Client: The target is UPF0235 protein BegalDRAFT_0095 from Gammaproteobacteria: MTFYRWDGADLILSVHVQPRASQTNIVGVHQDRLKIRTTATPVDGQANAELIKLLAKTFGVAKSHITLLQGDTSREKRFKIQSPRQLPPFIEKNE

The starting antibody Fv, numbered sequentially along each chain, is: VH: EVQLLESGGGLVQPGGSLRLSCAASGIDLKKWDMMYWVRQAPGKGLEWIGSIVLFTGIITYYADSAKGRFTISRDNSKNTLYLQMNSLRAEDTAVYYCARRKRGSYFALDLWGQGTLVTVSS VL: DIQMTQSPSSLSASVGDRVTITCQASESVSNNSLAWYQQKPGKAPKLLIYRASRLYSGVPSRFSGSGSGTDFTLTISSLQPEDFATYYCQQHSPSSGLPLTFGGGTKVEIK

Predicted starting complex, target first:
């Protein structure tokens, strides 16, 4: 099972969140999830907002193109990224 | 013209250390990409050792055989990738290659260096 | 981790023969993330096929790849003198560590 799949031009991304870190950044692929550290707490909207901000920058899209699909208050979250304009090297394009 | 050239191999005693270099030309290592170290023991097959993701915040991955002993790093000013090998063992004797992933290939390696031989023996 | 079993380990063939090499994965290989390499003694591997069936630039059309899931095949339609080499398959796993796994190799020798 991979940490991402394509739904047409949109990317579905499975994330594991490590809260209360010293900085917000992508740590790497761990098991079947992309591990992301965040400075925010896991139980409120600050973590989700921080993650959406990071993902928008990473994938080259506006924040409005990122939808939290699952895990509103969970460390295990799933996002939809609408038509990403750039990809990290460890994600391959859909064909 | 795009090339990778490994260097730094040689004869080393068990428990010793060695640093391999992978000099890149015609490629800019500070671009977003992935680079690999792959080794081949004499008369044996290919073995993945580790990867470095050249992305915001450097990310490295290692095979179990390398974890805790080997470290991948880079120097952008020299356009060079490094493999620091510590606590070397006889089973680390191999030709060490650096290689680049072809984008869009689902992680096929389309550019390889010539390799550098590391021999670990008493 | 996915294990790659390559067969045969060696074969003898003549110029002009059709050669078939197989690679079997212990688990399904997603997205056809399967590559084939040619290696001659003392040289680095060269990429032949990626994504199971895509011919790499500059590789002769006598090389072809096929398969999906767990079973993959490299075919050389008419063996040439320069094709005597060892061939490796390689898969990529998007799991933890993003590892690459190589098959054990198939040595193609002159009959």
């Amino acid at each position: 099972m991979t940490f991402y799949r394509w739904d047409g031009a949109d990317l579905i991304l499975s994330v594991h969140v490590q809260p209360r870190a010293s900085q917000t950044n992508i740590v790497g692929v761990h098991q079947d999830r992309l591990k992301i550290r965040t400075t925010a707490t896991p139980v409120d909207g600050q973590a989700n907002a921080e993650l959406i901000k990071l993902l928008a920058k990473t994938f080259g899209v506006a924040k409005s193109h990122i939808t939290l699909l699952q895990g509103d208050t969970s460390r295990e979250k799933r996002f939809k990224i609408q038509s990403p304009r750039q990809l990290p090297p460890f994600i391959e394009k859909n064909e | 013209e795009v090339q990778l050239l490994e260097s730094g191999g040689g004869l080393v005693q068990p428990g010793g250390s060695l640093r391999l270099s992978c000099a890149a030309s015609g490629i800019d290592l500070k671009k977003w990409d992935m680079m690999y170290w792959v080794r081949q023991a004499p008369g044996k097959g290919l073995e993945w050792i580790g990867s470095i993701v050249l992305f915001t915040g450097i990310i490295t991955y290692y095979a179990d055989s390398a974890k805790g002993r080997f470290t991948i790093s880079r120097d952008n000013s020299k356009n060079t990738l490094y493999l620091q090998m510590n606590s070397l063992r006889a089973e680390d004797t191999a030709v060490y290659y650096c290689a680049r992933r072809k984008r869009g290939s689902y992680f096929a390696l389309d550019l390889w260096g010539q390799g550098t031989l590391v021999t670990v023996s008493s | 981790d996915i294990q790659m079993t390559q067969s045969p380990s060696s074969l003898s063939a003549s110029v002009g023969d059709r050669v078939t090499i197989t690679c079997q994965a212990s688990e399904s290989v997603s997205n056809n993330s399967l590559a084939w390499y040619q290696q001659k003694p003392g040289k680095a591997p060269k990429l032949l096929i990626y994504r199971a069936s895509r011919l790499y630039s500059g590789v002769p059309s006598r090389f072809s790849g096929s398969g999906s899931g767990t079973d993959f095949t490299l075919t050389i339609s008419s063996l040439q003198p320069e094709d005597f080499a060892t061939y490796y398959c390689q898969q990529h796993s998007p799991s933890s560590g993003l590892p690459l796994t190589f098959g054990g190799g198939t040595k193609v020798e002159i009959k």

Consultant: All structures and binding effects here are computed, not measured.

Client: Assuming the heavy-chain (HC) M34F variant were built, would it beat the starting design at binding?

Consultant: Probably not; it is predicted to fall short. Both side chains rest against target P89 and F90, but HC G104 and Y106 lose their backbone hydrogen bonds to target E92, and HC R101 stops packing against target P89. The rigid ring may displace CDR-H3. The starting sequence remains the working design.

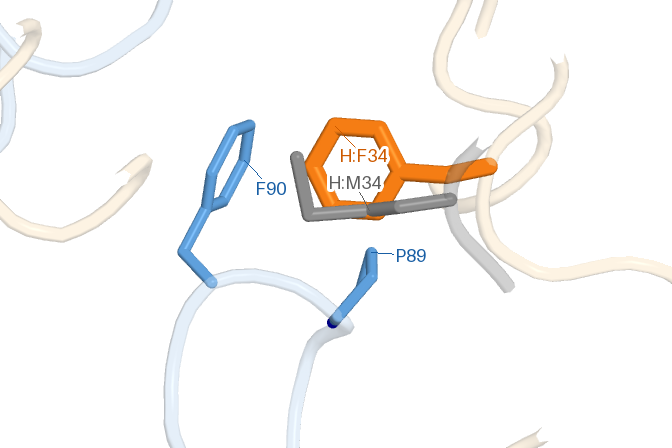
HC M34F beside target P89 and F90, with the old side chain gray, the new one orange and the target blue. Only one of the repeated predictions is pictured each time, with dashes for its possible hydrogen bonds; the description keeps to bonds found in a majority of the models.

Client: Is binding lost with HC S105T?

Consultant: No, predicted binding is gained, and the mutation joins the working design. Serine and threonine both only graze target E92 from CDR-H3, so the contacts don't explain the gain.

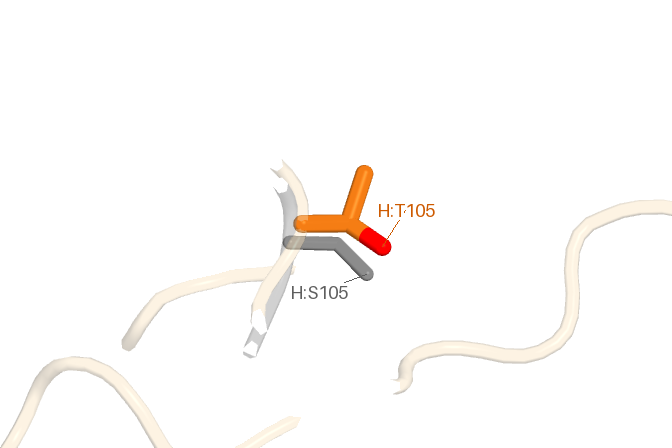
HC S105T, with no target residue close enough to draw.

Client: Does HC L54I/T56F/G104Y make the binder stick better?

Consultant: Yes, it improves modelled binding, and all three carry forward. In CDR-H2, position 54 still just brushes target P89, while F56 reaches target helix residues K57 and T58, where threonine had no steady contact. In CDR-H3, Y104 trades glycine's backbone hydrogen bond to target E92 for packing against E92 and K93. Light-chain (LC) L98 loses contact with target V29. The new rings plausibly bury more surface, though no single mutation can take the credit.

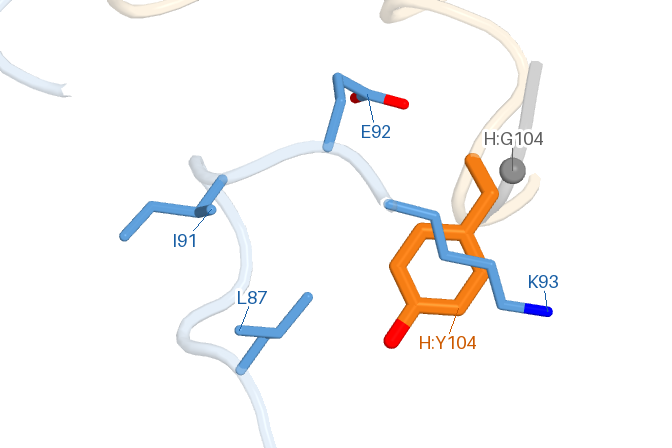
HC G104Y with target L87, I91, E92 and K93.

Client: If HC I59V were built, would it beat the working design?

Consultant: Probably not; weaker binding is expected, so isoleucine stays. One carbon shorter, this CDR-H2 residue hardly reaches target V27 on its strand. HC Y61 gains contact with target F90, but HC F55 loses target T58 and HC R103 loses packing against target P89. Isoleucine's extra reach seems to help seat the loop.

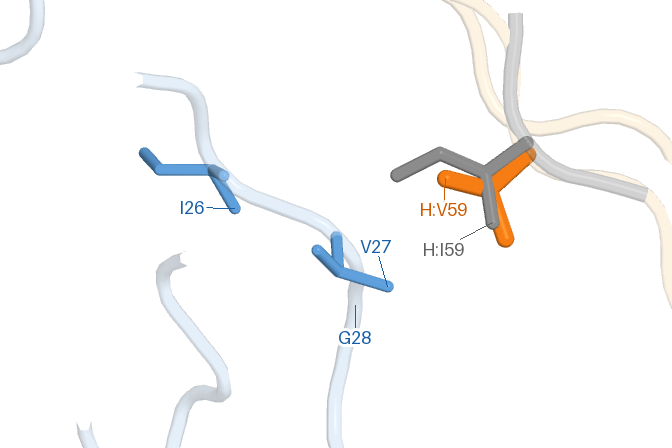
HC I59V beside target I26, V27 and G28.

Client: Is binding lost with HC I59W/R101S plus LC S95T?

Consultant: Yes, predicted binding declines sharply, with no reliable placement on the target. In the working design, HC I59 meets target V27, HC R101 hydrogen-bonds to the backbone of target P89, and LC S95 touches target T2. Crowding by tryptophan or loss of the arginine bond could be responsible, but this round can't separate the mutations.

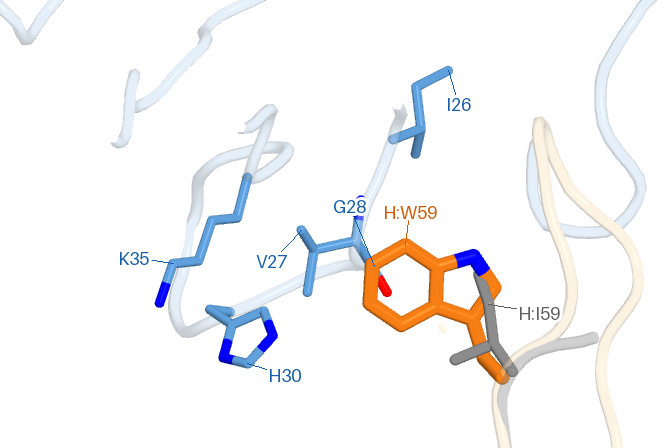
HC I59W laid onto the earlier design's pose, near target I26, V27, G28, H30 and K35.

Client: Does HC D33Y/F55S/Y104Q give a better grip?

Consultant: No, computed binding is far worse, and the pose is uncertain. HC D33 only skims target P89, but HC F55 lies against target I26, T58, P88 and P89, and HC Y104 against target E92 and K93. Exchanging both rings for smaller polar groups probably sacrifices packing, and the new tyrosine may not fit.

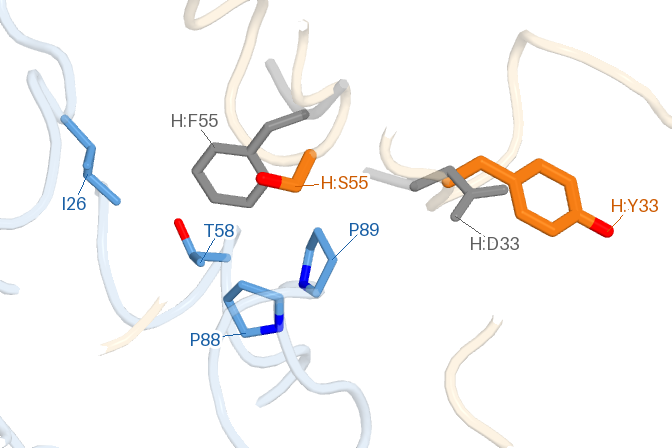
HC F55S and D33Y with target I26, T58, P88 and P89.

Client: Would an HC I54T/I59V/F107Y variant outdo the working design?

Consultant: Probably not; it is predicted to fall far short, without a trustworthy bound structure. HC I54 makes little contact, and I59V was already unfavorable alone. HC F107 sits against target F90 and E92, where an added hydroxyl might be costly to bury, though its share of the loss is unknown.

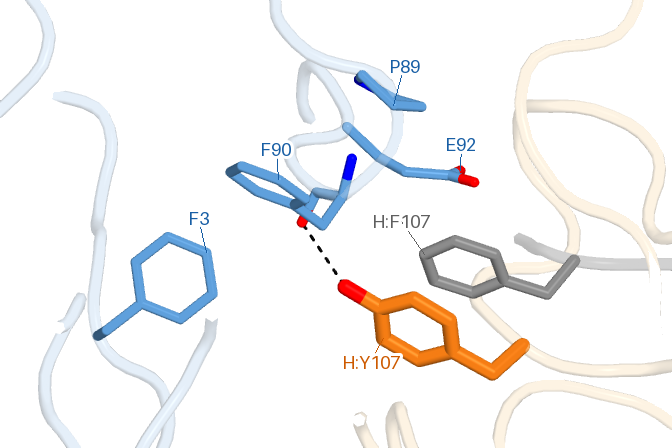
HC F107Y among target F3, P89, F90 and E92.

Client: Does HC Y106F cost any binding?

Consultant: Yes, modelled binding declines, so tyrosine stays. Phenylalanine keeps the backbone bond and packing with target E92 and adds target K93. Other contacts appear too, including a hydrogen bond from LC N32 to target N94, but HC W32 loses target Q86, L87 and P88. That loss may outweigh the gains; how a missing hydroxyl would cause it is unclear.

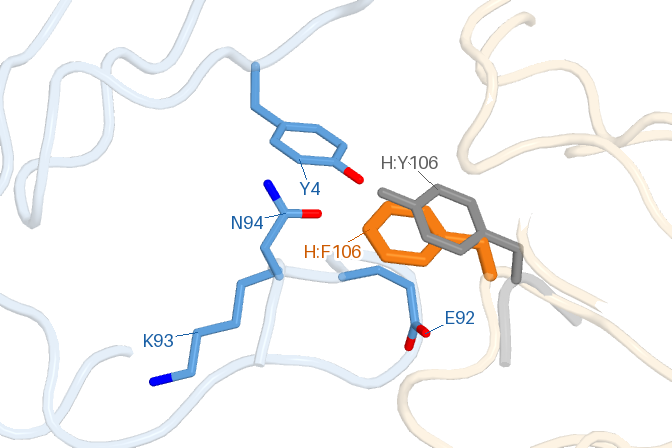
HC Y106F with target Y4, E92, K93 and N94.

Client: In your view, does HC F55L make the binder stick better?

Consultant: Yes, it improves predicted binding and enters the working design. Leucine holds target I26 and P88 while giving up T58 and P89, and HC R103 also stops packing against target P89. Those losses don't explain a gain; perhaps a smaller hydrophobic side chain fits more comfortably between the target's strand and loop.

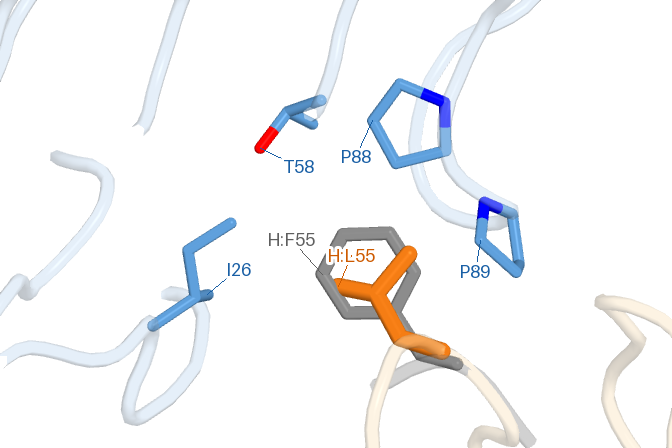
HC F55L with target I26, T58, P88 and P89.

Client: Assuming HC R103I/Y104D/Y106R were built, would it bind better?

Consultant: Probably not; it is expected to fall far short, and no dependable pose emerges. HC R103 hydrogen-bonds to the backbone of target L87, P88 and I91, which isoleucine's side chain cannot do. The rings of HC Y104, against target L87, E92 and K93, and HC Y106, against target E92, also go. Any of these could matter.

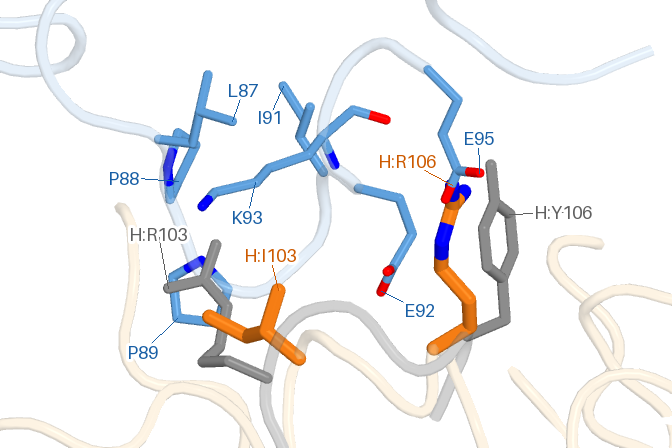
HC Y106R and R103I laid onto the earlier design's pose, near target L87, P88, P89, I91, E92, K93 and E95.

Client: Is binding lost with HC R103L alone?

Consultant: Yes, predicted binding drops steeply, leaving no credible docking. This isolates the arginine: its guanidinium group likely anchors the target loop through the backbone carbonyls of L87, P88 and I91, and leucine's side chain offers them no donor.

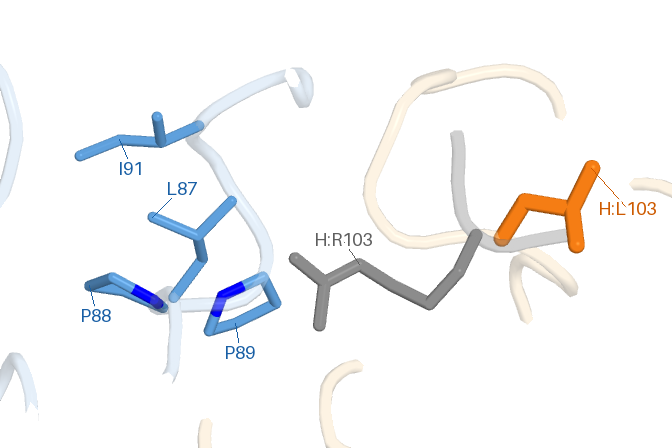
HC R103L beside target L87, P88, P89 and I91.

Client: Does LC S95G help the binder hold on?

Consultant: No, computed binding stays roughly where it was, and serine is kept. This CDR-L3 position gives up target T2 and merely grazes target V29 and Q31, while LC S96 loses target V29. In apparent compensation, HC L55 and LC L98 reach target F90, and HC Y104 gains a backbone bond to target E92.

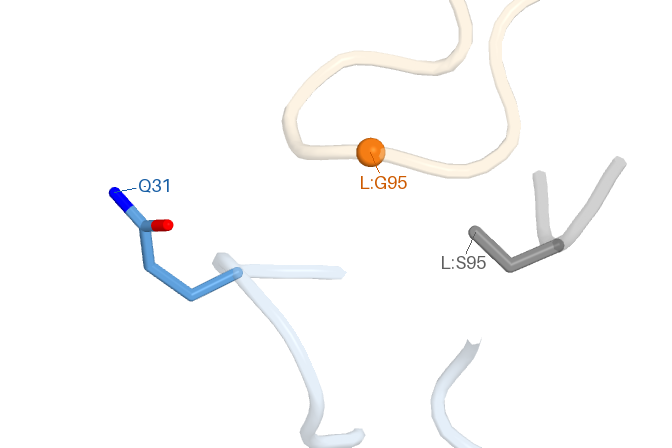
LC S95G near target Q31, with the old binder laid onto the new pose.

Client: Would HC Y104D, built on its own, beat the working design?

Consultant: Probably not; its predicted binding falls far short. Tyrosine covers target L87, E92 and K93, whereas aspartate scarcely reaches K93. Among other shifts, HC Y106 loses its backbone bond to target E92. Lost packing and a negative charge near that glutamate are both plausible causes.

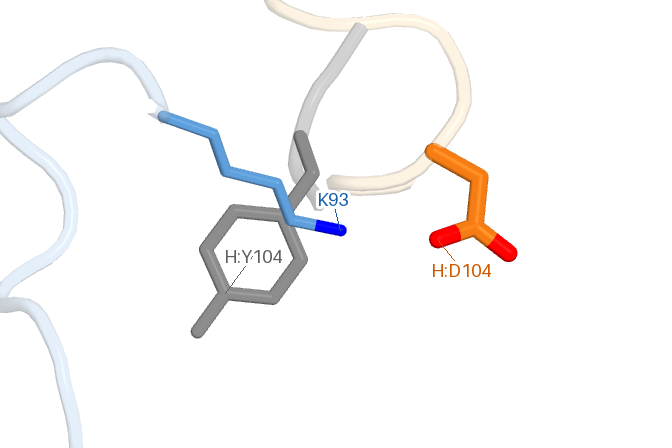
HC Y104D near target K93, with the old binder laid onto the new pose.

Client: Is binding lost with HC W32R/V53S/Y106D?

Consultant: Yes, modelled binding declines greatly, with no convincing bound arrangement. HC W32 in CDR-H1 spans target T58 and Q86 through P89, HC V53 meets target P89 and F90, and HC Y106 lies against target E92. Polar replacements probably strip away packing, and aspartate may repel the glutamate, but the effects are entangled.

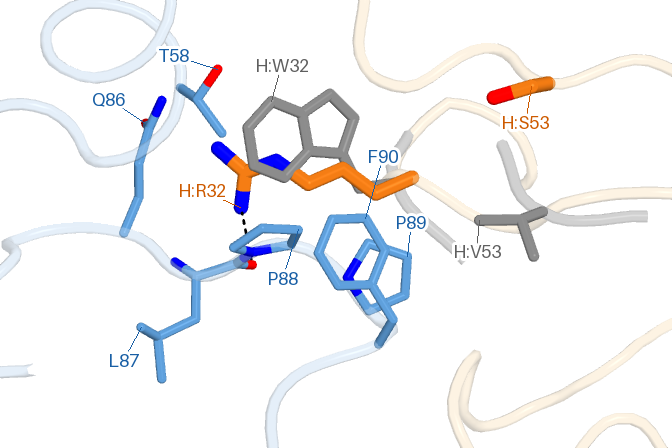
HC W32R and V53S with target T58, Q86, L87, P88, P89 and F90.

Client: Does HC R103G make the binder stick better?

Consultant: No, it makes predicted binding much worse, and the pose is unresolved. Glycine has no side chain to reach the backbone of target L87, P88 and I91. Since leucine fares badly too, the missing hydrogen bonds are the likely common cause.

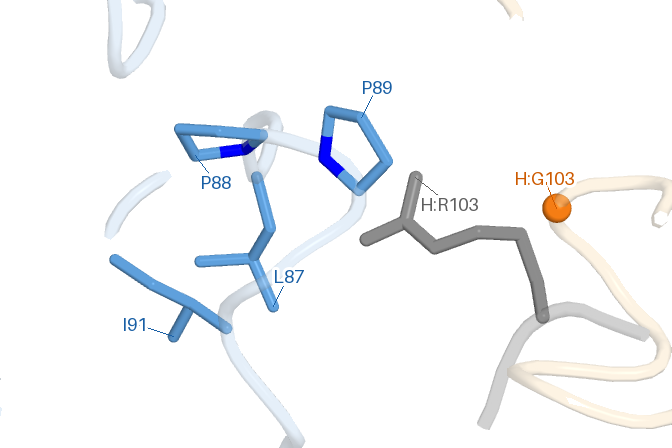
HC R103G beside target L87, P88, P89 and I91.

Client: Which design is best overall?

Consultant: The one carrying HC L54I/F55L/T56F/G104Y/S105T, which has a confidently modelled interface and is predicted to bind far better than the start: VH: EVQLLESGGGLVQPGGSLRLSCAASGIDLKKWDMMYWVRQAPGKGLEWIGSIVILFGIITYYADSAKGRFTISRDNSKNTLYLQMNSLRAEDTAVYYCARRKRYTYFALDLWGQGTLVTVSS VL: DIQMTQSPSSLSASVGDRVTITCQASESVSNNSLAWYQQKPGKAPKLLIYRASRLYSGVPSRFSGSGSGTDFTLTISSLQPEDFATYYCQQHSPSSGLPLTFGGGTKVEIK

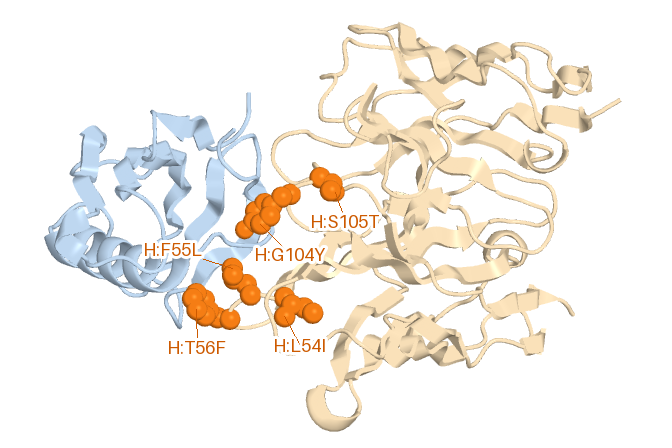
The final complex, target pale blue and binder pale orange, with side chains that differ from the start as orange spheres.

Client: What does this target want from a binder?

Consultant: The predictions favor a grip on the target loop from Q86 to K93. Single mutations support arginine at HC 103 for backbone hydrogen bonds, tyrosines at HC 104 and 106 around target E92, and leucine at HC 55 and isoleucine at HC 59 against target I26 and V27. Hydrophobic HC W32, V53, F56 and F107 and hydrogen-bonding HC R101 also look useful, though that rests on contacts and combined mutations. LC 95 tolerates glycine. The predictions argue against removing the HC 103 arginine, shortening HC 59, or placing aspartate at HC 104 or phenylalanine at HC 34 or 106.